The binder covers a mostly helical surface of a bacterial zinc-specific metallo-regulatory protein, where nonpolar side chains lie among histidines, serines and charged residues.

Target sequence: MTDDESLDLVKQAIREVGLRATPARIATLQLLRHSSAPLTHAVVAEHLAASGVDKATAFRNLNDMADAGLLRRTELGDHVYRFEEFRPGEDESSSHPHFLCTACGTVSCLDDVKLTAGSQRASQAVGEVTEILLRGRCNDCQQTSP

Starting binder: QRRLTEEERERAAYYPRVIEMIHLEGPDRAKRAMRRKLPGTLSPHRIERAFLTLLAIATHARLAAQ

Predicted complex (target, then binder):
């Protein structure tokens, strides 16, 4: 996919949720699409500063795009919001699994994590599962030994 | 004041090439090329953070040219 084609798809996605496709919004969504992880306000602002977007604008754009339904705003029990694009077929009631590193705070998307049949039956006896979160130490933090 | 190391100079010279690759070959190919080029100088996490900053710059430049 060429750079022009990638940007045209980003513009279309922004417009489809009723937002103007400003340069700052385009840069924000493009950044999220090419990240391997959901990103915090601070990390997004850090990357966009190099292109002249101020921190307040980055903050507002993330929240506006989440409020419009373009981005998932996730809080994973660590009191920090993270943003990522909804995947095809996802909505507010369904989320792909995540891994939170409790040592460094990095969050990763997990594509191949599913409950076993036994685990699904056990959880369904309690209620509807809307989210799977694994917590642990990532490989980088495990490799940093005393 | 402070002189750049040889490694810092090589990275500074390489980053404009990544931006060019984003424009000509697309972000995914540019990201893969950067990961192959820099693993001995930066960790994978630092390479990704550098790439995302370069992508933000490239995106801004492309939009200004349209």

This 66-residue minibinder meets the target mainly through its third helix. All structures and effects on binding here are computed predictions, not measurements. Each design mutates the working design, the best so far.

## Design 1

Does M to A at position 21 leave the target bound more firmly than the starting binder does?

Result: No, predicted binding is far weaker. M21, in helix 1, has no steady target contact, yet alanine leaves no reliable binding arrangement. Methionine may support the binder's fold.

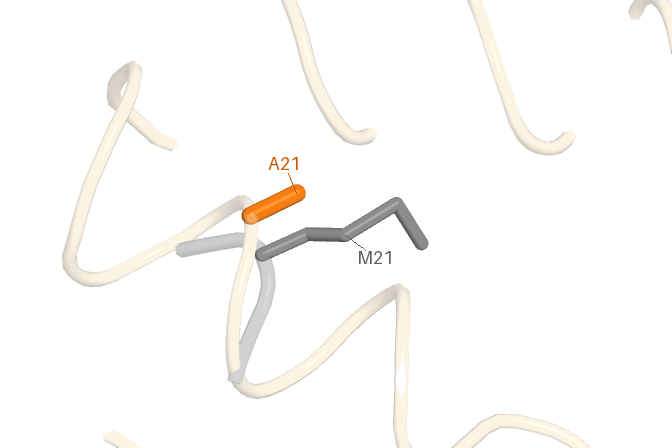
M to A at position 21 is overlaid on the earlier pose, with the old side chain gray and the new orange; target residues, otherwise blue, are too distant to appear. Here and below, any dashes link polar atoms that lie close in one sampled model; the text goes by what most predictions agree on, which may be fewer bonds.

## Design 2

Good or bad for binding: I to V at position 57?

Result: Very bad, as modelled. I57, in helix 3, only grazes target A50, but with valine the binder cannot be placed confidently. So slight a contact hardly explains the loss.

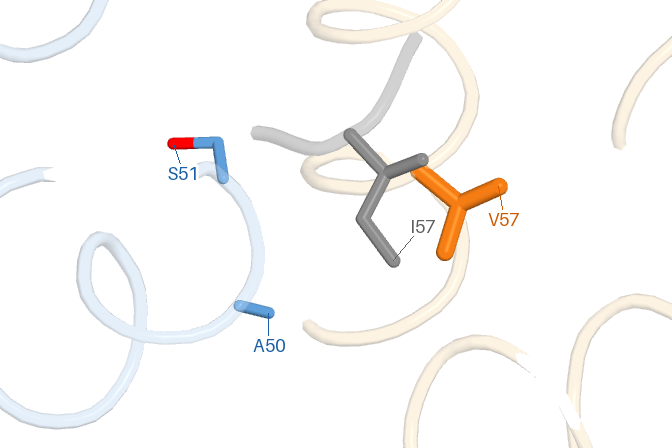
I to V at position 57 is overlaid beside target A50 and S51.

## Design 3

Does I to Q at position 22 hurt or help binding?

Result: It hurts predicted binding greatly. I22, in helix 1, merely brushes target D3, and glutamine makes docking uncertain. A polar group may disturb the binder's internal packing.

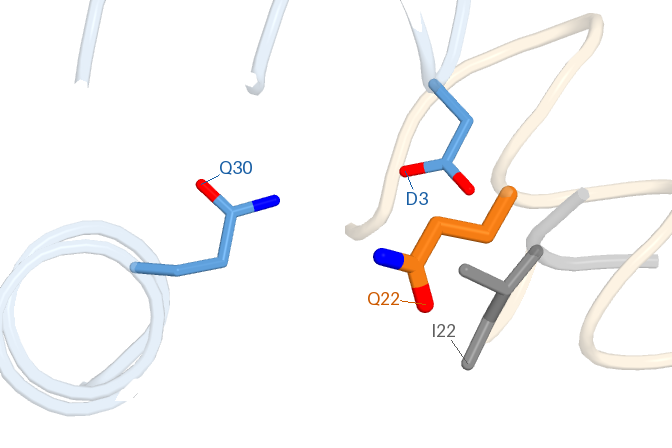
I to Q at position 22 is overlaid near target D3 and Q30.

## Design 4

Is the target held more firmly with L to D at position 52?

Result: No, far less firmly in the prediction, with no convincing complex. L52, in helix 3, nestles among target L31, H34, S35 and H47. Burying a charge there is probably costly.

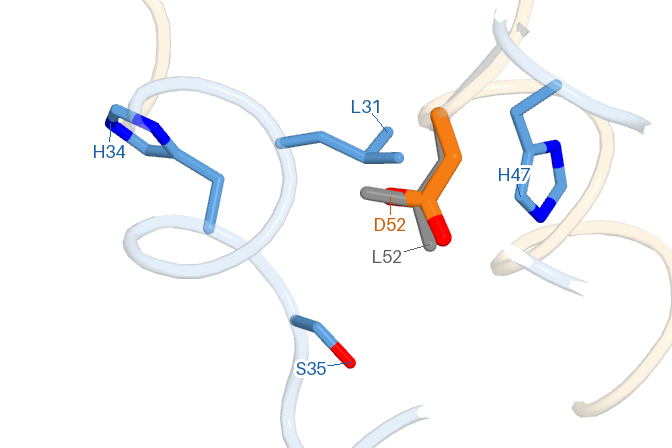
L to D at position 52 is overlaid among target L31, H34, S35 and H47.

## Design 5

Is L to R at position 24 good or bad for binding?

Result: Good, as computed, and R24 joins the working design. Neither residue at this helix 1 position touches the target consistently, so contacts do not explain the gain.

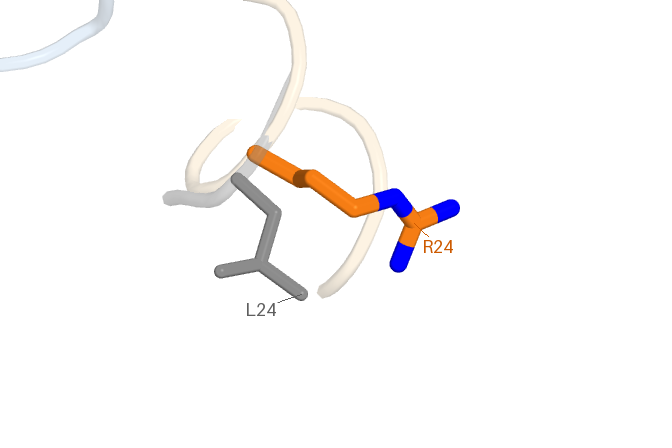
L to R at position 24 appears with no target residue nearby.

## Design 6

Do R to E at position 49, L to Y at position 52 and L to T at position 55 hurt or help?

Result: They hurt the prediction badly, leaving no dependable placement. In helix 3, R49 rests against target V43 and H47, L52 against L31, S35 and H47, and L55 against Q30 and H34. Charge reversal or disrupted leucine packing could be responsible.

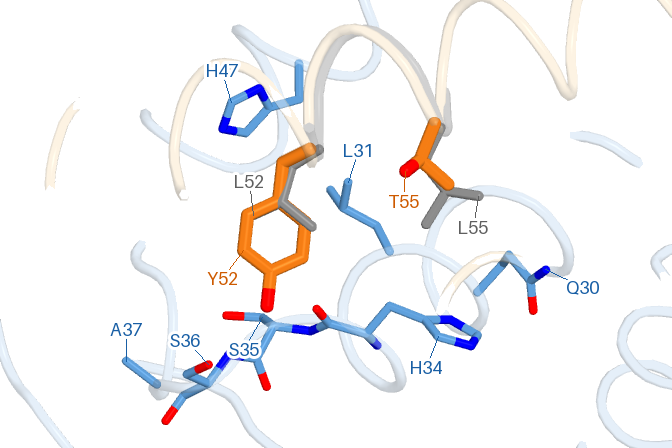
L to Y at position 52 and L to T at position 55 are overlaid near target Q30, L31, H34 and H47.

## Design 7

Would L to F at position 55 give a firmer hold than the working design has?

Result: No, the expected hold is far weaker and the docking unresolved. L55 fits against target Q30 and H34, where a rigid aromatic ring may be too bulky.

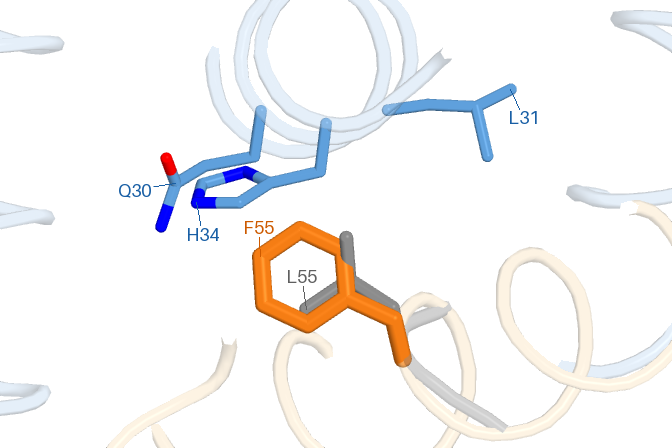
L to F at position 55 faces target Q30, L31 and H34.

## Design 8

Good or bad for binding: H to N at position 60?

Result: Neither; predicted binding is about the same, so H60 stays. Asparagine preserves this helix 3 position's packing against target S51 but loses the hydrogen bond to its backbone, suggesting that bond matters little. Binder H45 also loses contact with target T106.

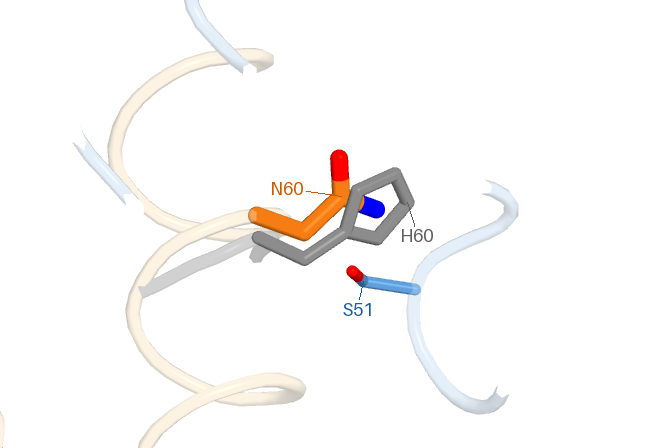
H to N at position 60 appears beside target S51.

## Design 9

Is binding hurt or helped by H to N at position 23, L to A at position 55 and T to I at position 59?

Result: Severely hurt in the prediction, with no trustworthy arrangement. Beforehand, H23 in helix 1 hydrogen-bonds to target D3, L55 meets target Q30 and H34, and T59 in helix 3 meets target A27. Lost reach or added bulk could each contribute.

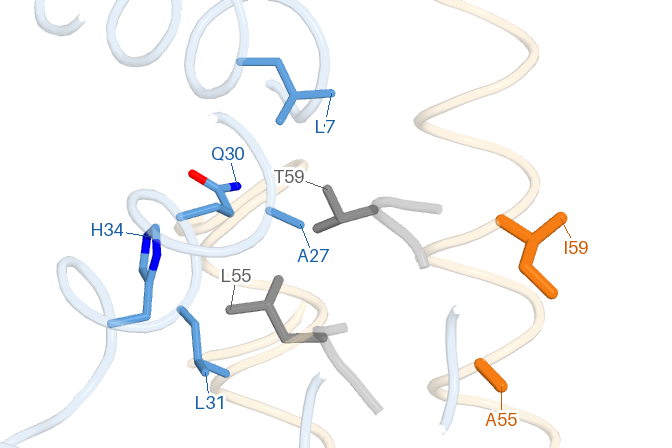
L to A at position 55 and T to I at position 59 are overlaid near target A27, Q30 and H34.

## Design 10

Do I to H at position 22, L to S at position 52 and R to A at position 62 tighten the hold?

Result: No, the modelled hold is far looser and placement doubtful. Serine offers little of L52's nonpolar surface, and alanine cannot reproduce the salt bridge from R62, in helix 3, to target D4. Replacing I22, already seen to be sensitive, may also contribute.

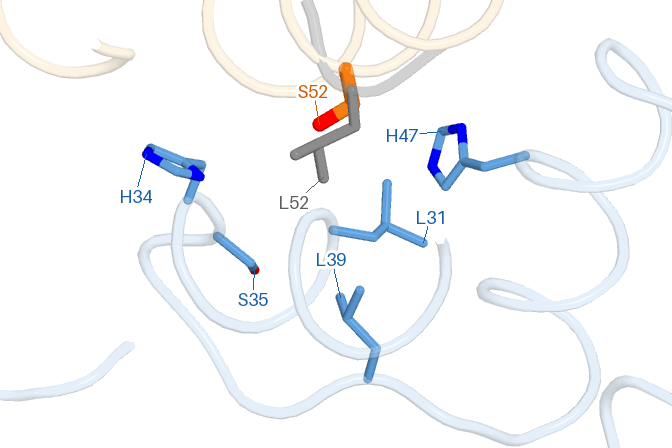
L to S at position 52 is overlaid among target L31, H34, S35 and H47.

## Design 11

Is H to M at position 45 good or bad for binding?

Result: Very bad, by prediction. H45, in helix 3, leans on target T106, whereas methionine finds no lasting partner. A new salt bridge from binder R62 to target D3 does not compensate. Position 45 may need a polar side chain.

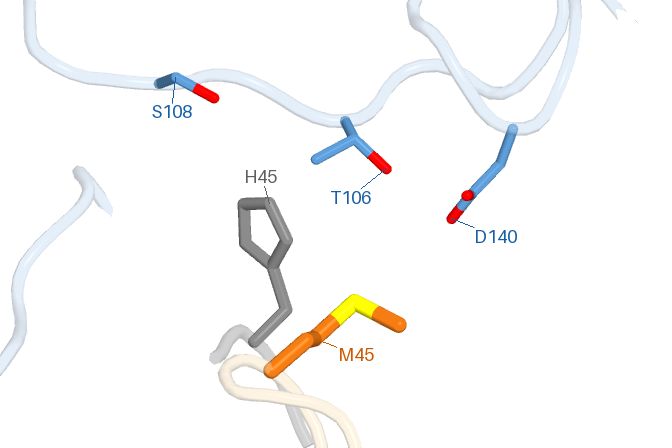
H to M at position 45 appears with target T106, S108 and D140.

## Design 12

Do E to G at position 7, H to R at position 45 and R to Q at position 46 hurt or help?

Result: They help predicted binding, and all three enter the working design. R45 trades histidine's contact with target T106 for packing and a salt bridge with negatively charged D140. Positions 7 (helix 1) and 46 (helix 3) lack steady target contacts before and after, so the charge pair is a plausible but unisolated cause. Elsewhere, binder F51 gains packing against target H34, while binder P27, D28 and E48 lose contacts with target S6, H34 and S35, respectively.

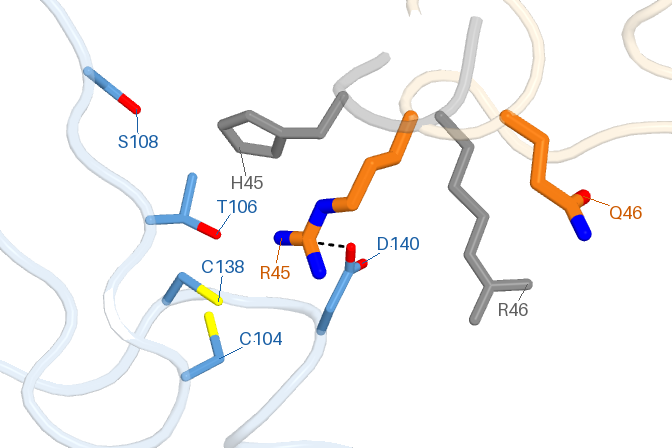
H to R at position 45 and R to Q at position 46 appear with target T106, C138 and D140.

## Design 13

Is binding firmer with I to K at position 22, L to T at position 52 and T to W at position 59?

Result: No, it is computed to be far weaker, with no clear docking. Lysine adds charge where I22 skims target D3, threonine shortens L52's reach, and tryptophan may crowd target A27. Their effects cannot be separated.

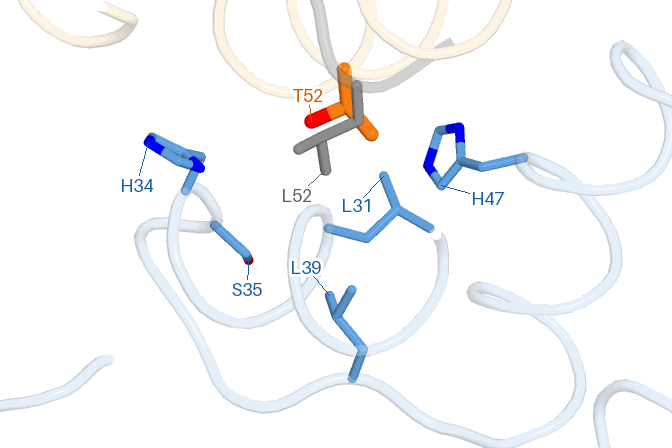
L to T at position 52 is overlaid among target L31, S35 and H47.

## Design 14

Good or bad for binding: P to L at position 27?

Result: Very bad, as predicted binding drops and the complex becomes uncertain. P27, in helix 2, sits against target H34. Its compact ring may both fit there and shape the binder's backbone.

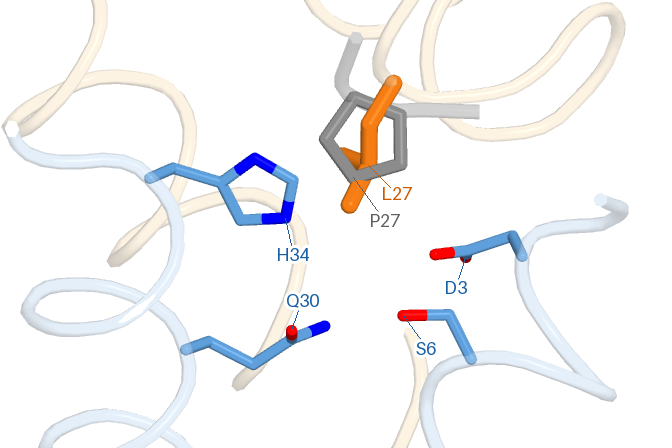
P to L at position 27 appears near target D3, S6, Q30 and H34.

## Design 15

Do R to K at position 45, R to H at position 49 and T to W at position 53 hurt or help?

Result: They hurt modelled binding greatly. K45 keeps the salt bridge to target D140 and hydrogen-bonds to T106. H49 lies against target E46 and H47, where arginine only grazes H47. W53, in helix 3, swaps threonine's hydrogen bond to target H47 for packing against A50. That swap may be costly, though it is not tested alone.

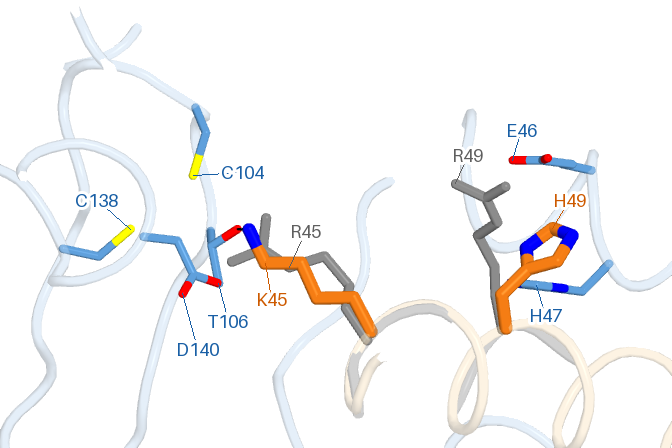
R to K at position 45 and R to H at position 49 appear with target E46, H47, T106 and D140.

## Design 16

Do T to R at position 53, T to Y at position 59 and Q to Y at position 66 bind the target more firmly?

Result: No, far less firmly by prediction, and without a credible placement. Larger side chains may disrupt T53's hydrogen bond to target H47, T59's fit against target A27, or terminal Q66's hydrogen bond to target K11.

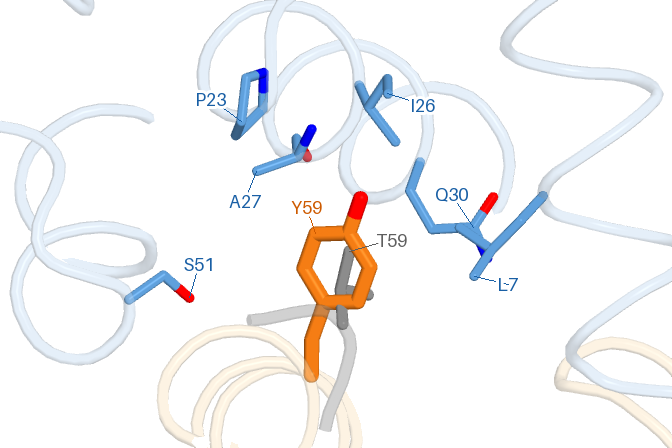
T to Y at position 59 appears among target P23, I26, A27 and Q30.

## Design 17

Is T to S at position 53 good or bad for binding?

Result: Very bad, as computed. Serine retains the hydrogen bond to target H47, so that contact does not explain the loss. Threonine's methyl group may add packing or orient the hydroxyl.

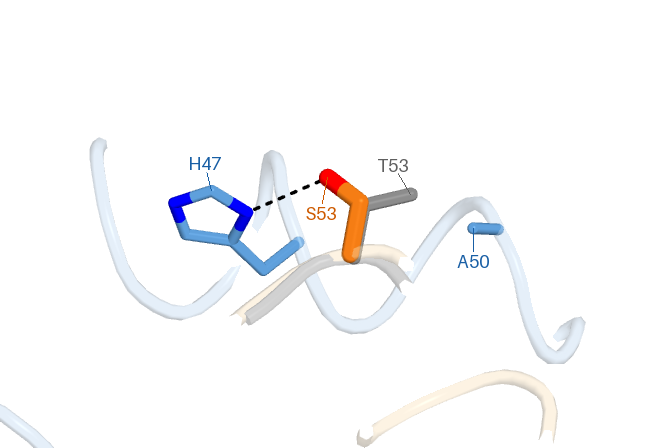
T to S at position 53 appears beside target H47 and A50.

## Design 18

Does H to L at position 60 hurt or help?

Result: It helps predicted binding, and the working design takes L60. Histidine packs only against target S51, while leucine also reaches P23 and A27, nonpolar neighbours that probably suit it better. Binder R45, E48 and L52 gain packing against target T106, S36 and H34, respectively, while binder F51 leaves H34.

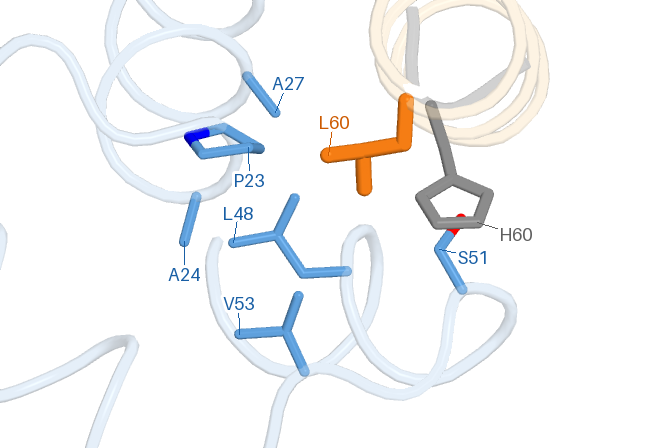
H to L at position 60 appears among target P23, A27 and S51.

## Design 19

Does A to Q at position 61 leave the target bound more firmly?

Result: No, about as firmly in the prediction, so A61 stays. Neither side chain at this helix 3 position steadily engages the target.

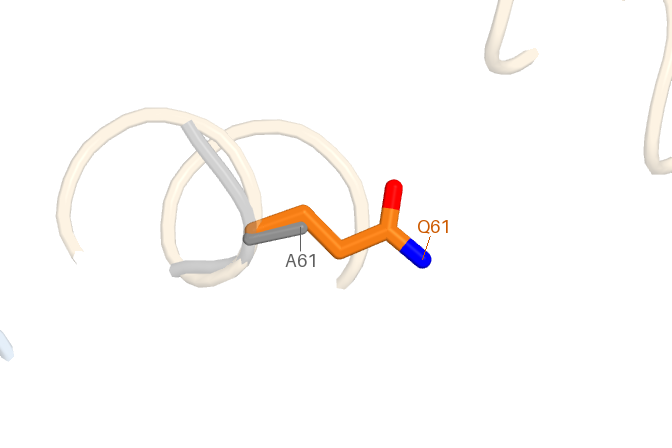
A to Q at position 61 appears with no target residue nearby.

## What does this target want from a binder?

Design 18 is the best overall, with far better predicted binding than the start. It carries G7, R24, R45, Q46 and L60.

Final sequence: QRRLTEGERERAAYYPRVIEMIHREGPDRAKRAMRRKLPGTLSPRQIERAFLTLLAIATLARLAAQ

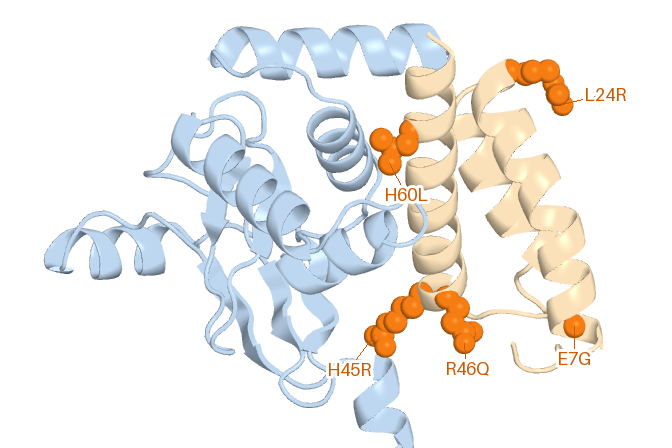
The final complex shows the target in pale blue, the binder in pale orange and the mutated side chains as orange spheres.

The predictions favor a helix with closely fitting leucines: L52 against target L31, H34, S35 and H47, L55 against Q30 and H34, and L60 against P23, A27 and S51. They prefer threonine at binder position 53, bonding to target H47, and proline at 27, against target H34. Binder T59 and L63 extend the packing to target A27, P23 and I26.

Around this core, the favored design pairs opposite charges: binder R45, R49 and R62 with target D140, E46 and D4. Binder H23, K31, E48 and Q66 add hydrogen bonds, although none of these peripheral pairings is tested in isolation.

The predictions disfavor negative charge at binder position 52, aromatic bulk at 55, methionine at 45, and even small trims at 53 and 57. They also favor keeping nonpolar M21 and I22: a residue with little target contact is not necessarily free to change.